The starting design was a 74-residue minibinder with two helices joined by a loop. Its target was a core-binding (CB) domain-containing protein from Pseudonocardiaceae.

Target sequence: MAWVEKRRGGFRVRYRLDDGTIFTESGFATQDEAEDRAADVESDQRRRRFTDPRLAQTTIDEWIRAWSDAHHAADVTLATYDSHIRNHILPRWSGTALGDIARIEVKGWVNKKLRPNLADKTVRDILVLFSMILGEAVDEGLIGANPCRKLRISFDERPERPHASSDEVDALAAG

Starting binder: MTPEERARRMEELKRERRALREERRRLREEGRQREMSRSEADRIRRRLQEIFFRIQQLQYELIQLMREEEAAAQ

This is the structural model for those sequences.
Amino acid sequence: MAWVEKRRGGFRVRYRLDDGTIFTESGFATQDEAEDRAADVESDQRRRRFTDPRLAQTTIDEWIRAWSDAHHAADVTLATYDSHIRNHILPRWSGTALGDIARIEVKGWVNKKLRPNLADKTVRDILVLFSMILGEAVDEGLIGANPCRKLRISFDERPERPHASSDEVDALAAG
Amino acid sequence: MTPEERARRMEELKRERRALREERRRLREEGRQREMSRSEADRIRRRLQEIFFRIQQLQYELIQLMREEEAAAQ
């Protein structure tokens, strides 16, 4: 059940979550906007398509702990993931809610923090890992879309080998 | 709840999540087969949706328990 409440200066949408908690979305300028949102929430809840908005408030730190409980790979692979997480992912993203990780900010991070300091292969490996972590968050209902999907990063050609295009990164994120 | 009760509850939830993740993997592989009846495809789709909502519930509860654990350690 979702409903609209009038407030001085605007409107808010409130709705009941599965555990009975009431969640509030504020900042609607008109009654029509708020009522449209309330109808969308009710429709999504009735169709069992509703993603609990509190899960998007999970920080990347919290999600990595929850994600990594599984023994997904050999010990060497886990050590490499841990190194990338500790040295590159968490320094930028620690404390950030999953829902606040925006595509443009990921692109900026890659271009301004990673690429100036790391070999292209290492940058790709870090981005693939980050995308995989966020893709699993989509699969498990914490966020609605992977911000790394279709991310376009141009890598310079090097004498030894060509680098992957943004299409290749998108394909890995989808997998 | 006590630290020991919390740890037991977390392990129970993780065990259920692992089982659901494995069932999800199997159903996704089965769903890629091009030679199945409409009723089989519908069953797979409905079960994947059930798994999605249950995993979401498990993740929410696990994250709350993890936060309580961290708060108690502070």
């Amino acid at each position: 059940m979702a409903w609209v409440e009038k407030r001085r200066g605007g409107f808010r949408v409130r709705y009941r979550l599965d555990d009975g908690t009431i969640f509030t979305e504020s900042g609607f300028a008109t009654q029509d906007e708020a009522e449209d949102r309330a109808a969308d929430v009710e429709s999504d809840q009735r169709r069992r398509r509703f993603t609990d908005p509190r899960l998007a408030q999970t920080t990347i730190d919290e999600w990595i702990r929850a994600w990594s409980d599984a023994h997904h790979a050999a010990d060497v692979t886990l050590a490499t993931y841990d190194s990338h997480i500790r040295n590159h992912i968490l320094p930028r993203w620690s404390g950030t809610a999953l829902g606040d990780i925006a595509r443009i900010e990921v692109k900026g991070w890659v271009n301004k923090k990673l690429r100036p300091n790391l070999a292209d292969k290492t940058v790709r490996d870090i981005l693939v890992l980050f995308s995989m972590i966020l893709g699993e968050a989509v699969d498990e209902g914490l966020i609605g879309a992977n911000p790394c999907r279709k991310l376009r990063i141009s890598f310079d050609e090097r004498p030894e080998r060509p680098h992957a295009s943004s299409d290749e990164v998108d394909a890995l994120a989808a997998g | 709840m006590t630290p020991e009760e919390r740890a037991r509850r977390m392990e129970e939830l993780k065990r259920e999540r692992r089982a659901l993740r494995e069932e999800r993997r199997r159903l996704r592989e089965e769903g890629r087969q091009r030679e199945m009846s409409r009723s089989e495809a519908d069953r797979i789709r409905r079960r994947l949706q059930e798994i999605f909502f249950r995993i979401q519930q498990l993740q929410y509860e696990l994250i709350q328990l993890m936060r309580e654990e961290e708060a108690a350690a502070q």

All structures and binding outcomes here were predicted computationally, and none was measured.

The binder's first helix presented Lys14, Arg17, Arg21, Arg24 and Arg28 to the target's acidic Asp69, Asp139 and Glu140. Its second helix lay across target Leu55, Trp63 and Leu142, ending in salt bridges to target Glu62 and Arg65. Each candidate was built on the best design so far, the baseline, and compared with it. Residues below are the binder's unless labelled as the target's.

## Candidate 1: Y60H

Tyr60 rested against target Arg54 and Leu55, hydrogen bonding to the arginine. Y60H left the predicted hold looser than the baseline's. Histidine kept the same contacts, so they did not explain the loss, though its more polar ring may have suited the spot less.

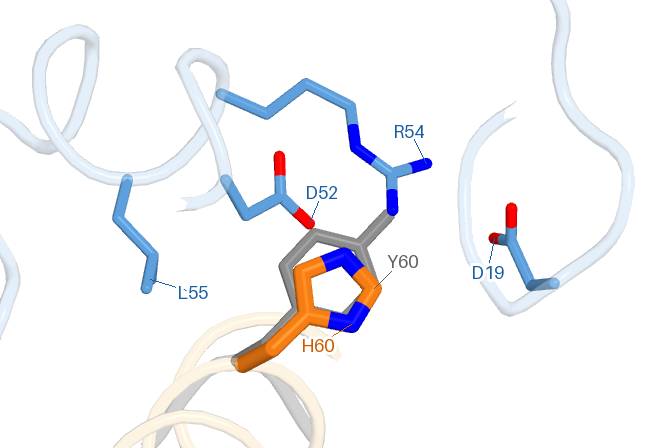
Y60H, with the old side chain gray, the new one orange, and target Asp52, Arg54 and Leu55 blue. Each close-up shows one of several predicted models, with close polar atoms joined by dashes; some don't hold up in repeat predictions, and the text doesn't count them.

## Candidate 2: Q59M

Gln59 lay against target Trp63 and Leu142 and hydrogen bonded to target Glu140. Q59M appeared to raise predicted affinity, and it became part of the baseline. Methionine gave up the hydrogen bond but kept both hydrophobic neighbours, which probably preferred its nonpolar side chain to an amide. Arg17 also gained a salt bridge to target Glu140.

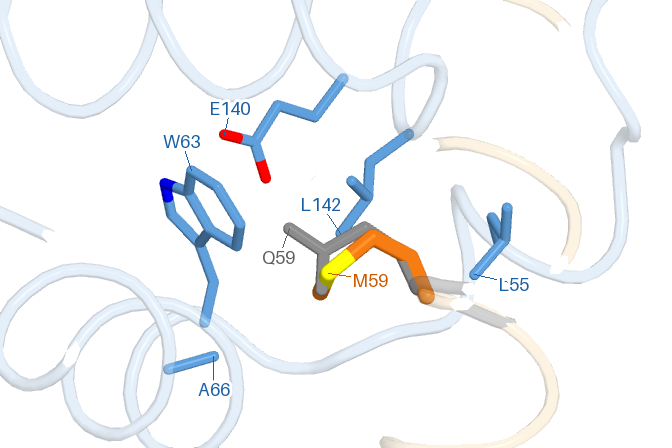
Q59M among target Trp63, Glu140 and Leu142.

## Candidate 3: I55R, Q56H, E69S

Ile55 touched target Glu140, Gln56 hydrogen bonded to the backbone of target Phe50 and Asp52, and Glu69 paired with target Arg65. Compared with the baseline, these mutations produced much looser predicted binding. Arg55 formed a salt bridge to target Glu140, but His56 lost both backbone bonds and Ser69 had no steady partner. Those losses plausibly outweighed the gain, although no single mutation could be blamed.

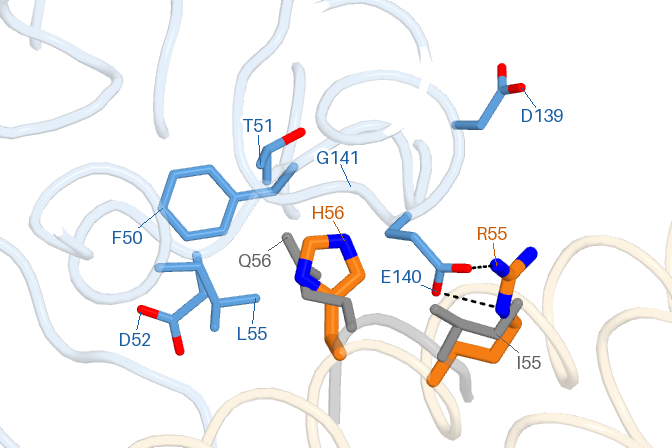
Q56H and I55R near target Phe50, Asp52 and Glu140.

## Candidate 4: R17K, R21E, M66Q

Arg17 and Arg21 both paired with target Glu140, while Met66 leaned on target Glu62 and Arg65. For predicted binding, the combination was very harmful. Lys17 kept its salt bridge but lost a hydrogen bond to target Ala66, and Gln66 bonded to the backbone of target Glu62. Glu21 put a negative charge beside target Glu140, making repulsion a likely contributor.

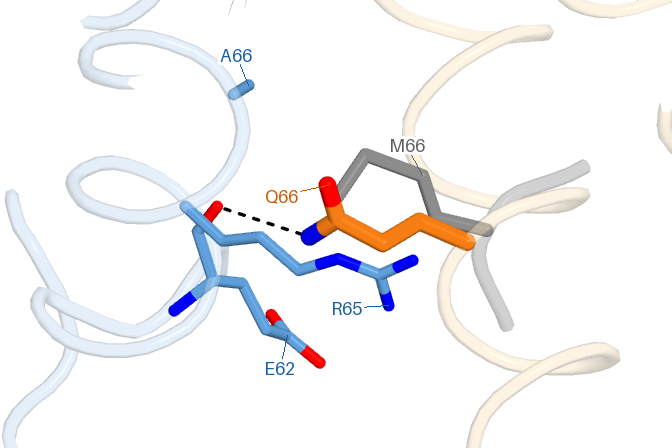
M66Q beside target Glu62, Arg65 and Ala66.

## Candidate 5: R17Q, F53N, R67N

Arg17 engaged target Ala66 and Glu140, Phe53 touched target Asp18 and Arg48, and Arg67 paired with target Glu62. The computed binding outlook was strongly negative. Gln17 made no lasting contact, Asn53 only grazed target Arg48, and Asn67 hydrogen bonded to target Glu62 and Arg65. Removing two positive charges from an acidic interface may have been costly.

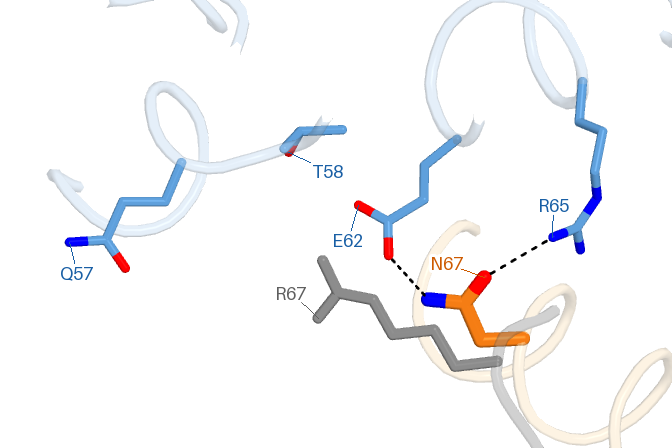
R67N near target Gln57, Glu62 and Arg65.

## Candidate 6: Y60L

In this baseline, Tyr60 simply nestled against target Arg54 and Leu55. Y60L left the predicted hold about as it was, and the baseline stood. Leucine kept both neighbours and also reached target Asp52, suggesting that nonpolar bulk could do the job without a ring.

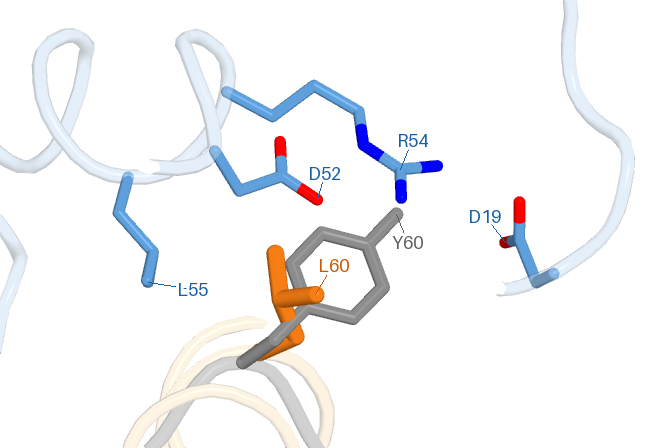
Y60L beside target Asp52, Arg54 and Leu55.

## Candidate 7: F53S

Phe53 touched target Asp18 and Arg48. F53S seemed to leave predicted affinity where it was and was not kept. Serine had no steady contact, but the binder shifted, bringing Arg28 to target Asp19 and Arg32 to target Thr21. Either the ring contributed little or the new contacts compensated.

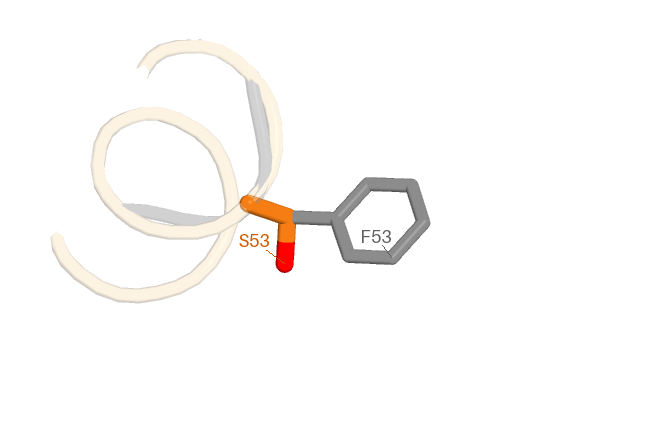
F53S, with the old binder laid onto the new pose.

## Candidate 8: I63N

Ile63 sat against target Thr58. Relative to the baseline, I63N produced far looser modelled binding. Asparagine still touched that threonine and even hydrogen bonded to it, but contacts with target Asp69 and Asp139 were lost elsewhere. The new bond probably failed to repay the cost of taking an amide out of water.

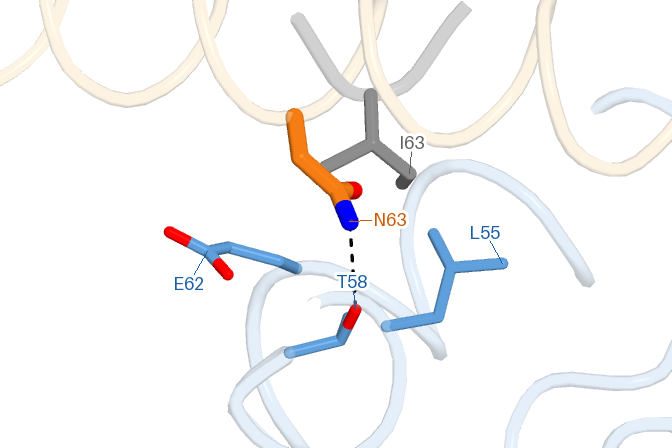
I63N near target Leu55, Thr58 and Glu62.

## Candidate 9: R21N, R24L, R67Y

Arg21 and Arg24 formed salt bridges with target Glu140, as Arg67 did with target Glu62. Replacing all three was severely damaging to predicted binding. The binder could no longer be placed reliably, so there were no new contacts to read. Lost charge pairing was a plausible cause.

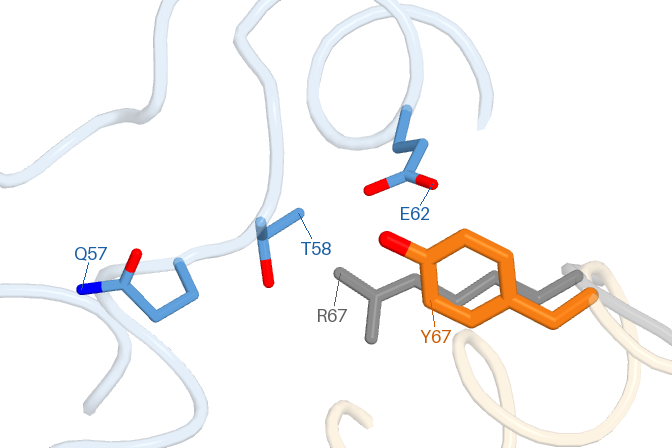
R67Y laid onto the earlier design's pose, near target Gln57, Thr58 and Glu62.

## Candidate 10: R17V, M59V, R67N

Arg17 held target Ala66 and Glu140, Met59 met target Trp63 and Leu142, and Arg67 paired with target Glu62. The predicted outlook for binding was much poorer. Val17 lost contact, Val59 scarcely reached its neighbours, and Asn67 offered hydrogen bonds in place of a salt bridge. Shorter reach and lost charge could both have mattered.

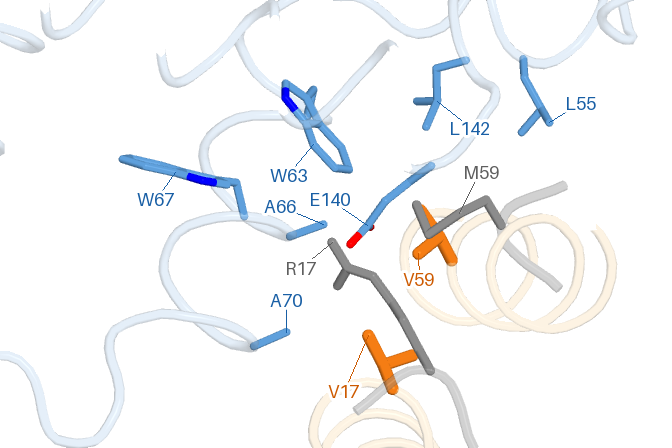
M59V and R17V near target Trp63, Ala66, Glu140 and Leu142.

## Candidate 11: K14A, Y60L, E70K

Lys14 paired with target Asp69, Tyr60 rested on target Arg54 and Leu55, and Glu70 had no steady partner in this baseline. Together the mutations tightened the predicted hold, and all three were carried forward.

Ala14 only brushed target Asp69, Leu60 kept the tyrosine's neighbours, and Lys70 made no stable contact. Elsewhere, amid several gains and losses, Arg24 traded a backbone hydrogen bond for a salt bridge at target Asp139. Y60L alone had been neutral, which pointed to the other mutations or to the combination, but the contacts gave no clear explanation.

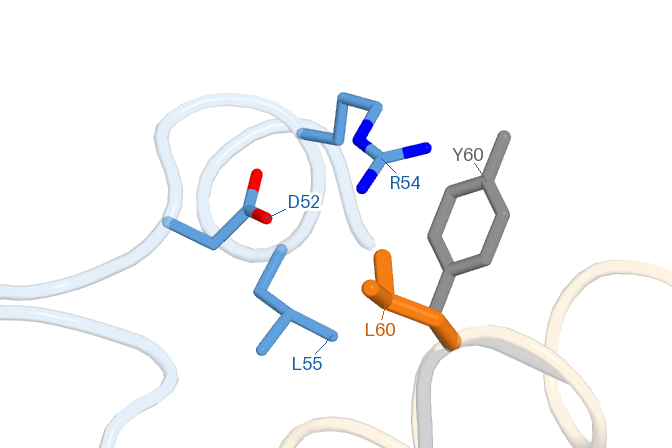
Y60L near target Asp52, Arg54 and Leu55, with the old binder laid onto the new pose.

## Candidate 12: S37T

Ser37, in the loop, skimmed target Glu25 and Ser26. Predicted affinity appeared unmoved by S37T, so serine stayed. Threonine made no steady contact, as might be expected at a peripheral position.

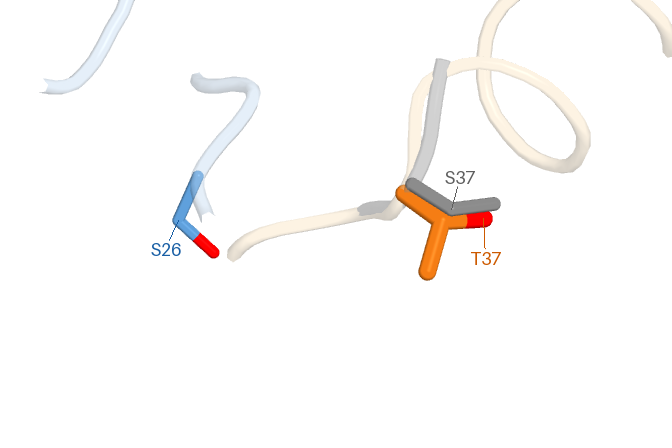
S37T beside target Ser26.

## Candidate 13: F52V

Phe52 lay on target Arg49, Glu140 and Gly141. Against the baseline, F52V gave roughly equivalent predicted binding and was not adopted. Valine made only glancing contact, and salt bridges to target Asp19 and Arg12 disappeared elsewhere. The large ring was apparently dispensable.

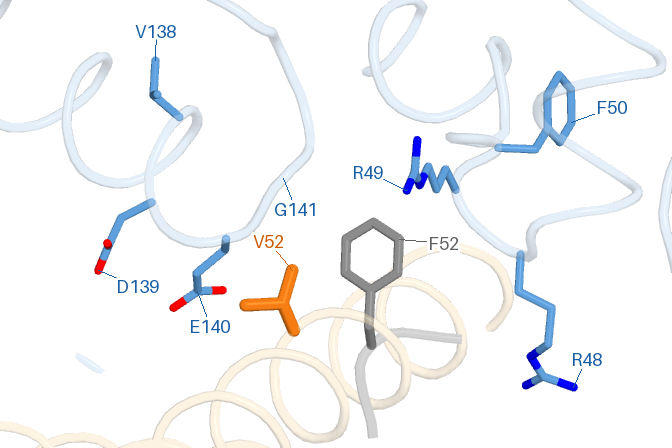
F52V near target Arg49, Asp139, Glu140 and Gly141.

## Candidate 14: E11R

Glu11, on the first helix, had no regular contact with the target. For predicted binding, E11R was inconsequential, and the baseline stood. Arginine found no partner either, so the added positive charge was probably too remote to help.

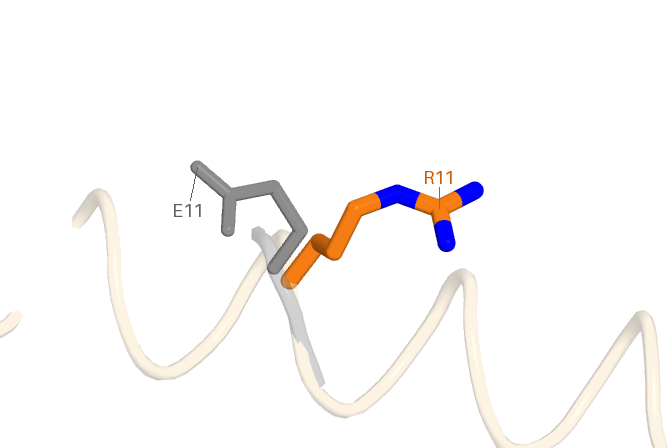
E11R on the binder.

## Candidate 15: I63V

Ile63 now touched target Thr58 and Glu62. The computed binding outlook for I63V was neutral, and isoleucine stayed. Valine only just reached those residues. Set beside I63N, this suggested that nonpolar character mattered more here than exact size.

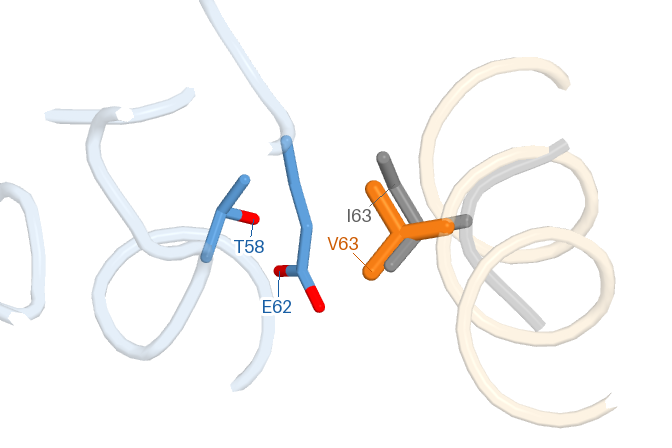
I63V beside target Thr58 and Glu62.

## Candidate 16: F52V, I55L, I63V

Phe52 and Ile55 both touched target Glu140, while Ile63 met target Thr58 and Glu62. The three mutations left the predicted hold essentially unchanged and were not kept. The binder shifted, with the new side chains retaining those neighbours, although Arg17 lost target Ala66 and Arg24 lost its bridge to target Glu140. This face seemed able to accommodate nonpolar swaps.

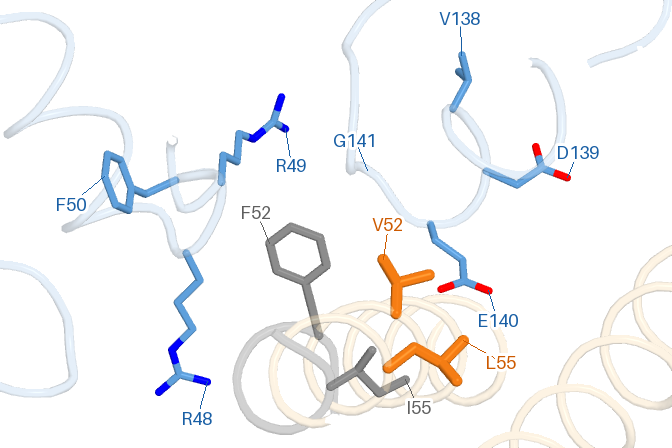
F52V and I55L near target Arg49, Glu140 and Gly141.

## Candidate 17: G31N

Gly31, late in the first helix, lightly touched target Ile22, Phe23 and Thr24. G31N seemed to leave modelled affinity about level, so glycine remained. Asparagine found no steady partner, and salt bridges to target Asp19 and Asp139 lapsed elsewhere, suggesting that those particular pairs were not essential.

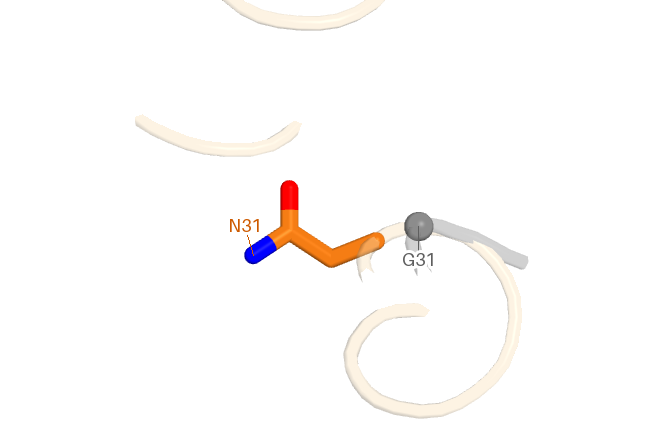
G31N, with the old binder laid onto the new pose.

## The final design

The best design was candidate 11, carrying K14A, Q59M, Y60L and E70K. Its predicted binding was far better than the starting design's.

Final binder: MTPEERARRMEELARERRALREERRRLREEGRQREMSRSEADRIRRRLQEIFFRIQQLMLELIQLMREEKAAAQ

Its interface was confidently modelled and extended to the loop, where Met36 formed backbone hydrogen bonds with target Thr24 and Ser26. Nearby, Ile44, Arg45 and Leu48 gathered around target Phe23. None of these four binder positions was mutated, so their importance remained untested.

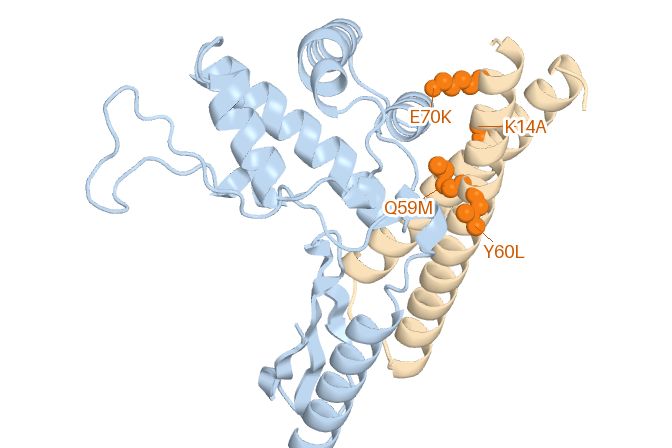
The final complex, with the target pale blue, the binder pale orange and the side chains that differ from the start as orange spheres.

## What this target wanted

The predictions favored a nonpolar core on the second helix. That meant methionine at binder position 59 against target Trp63 and Leu142, leucine or tyrosine at binder position 60 beside target Arg54 and Leu55, and isoleucine or valine at binder position 63 over target Thr58.

Around that core, they favored keeping Arg17, Arg21 and Arg24 facing target Glu140, Arg67 facing target Glu62, and Gln56 bonded to the target's backbone, although this evidence came only from combined mutations. Binder positions 11, 31, 37, 52 and 53 tolerated the single mutations tried.

The predictions disfavored polar replacements at binder positions 60 and 63, even ones that made hydrogen bonds. They also disfavored combinations that stripped away the interface arginines or set an acidic side chain beside target Glu140.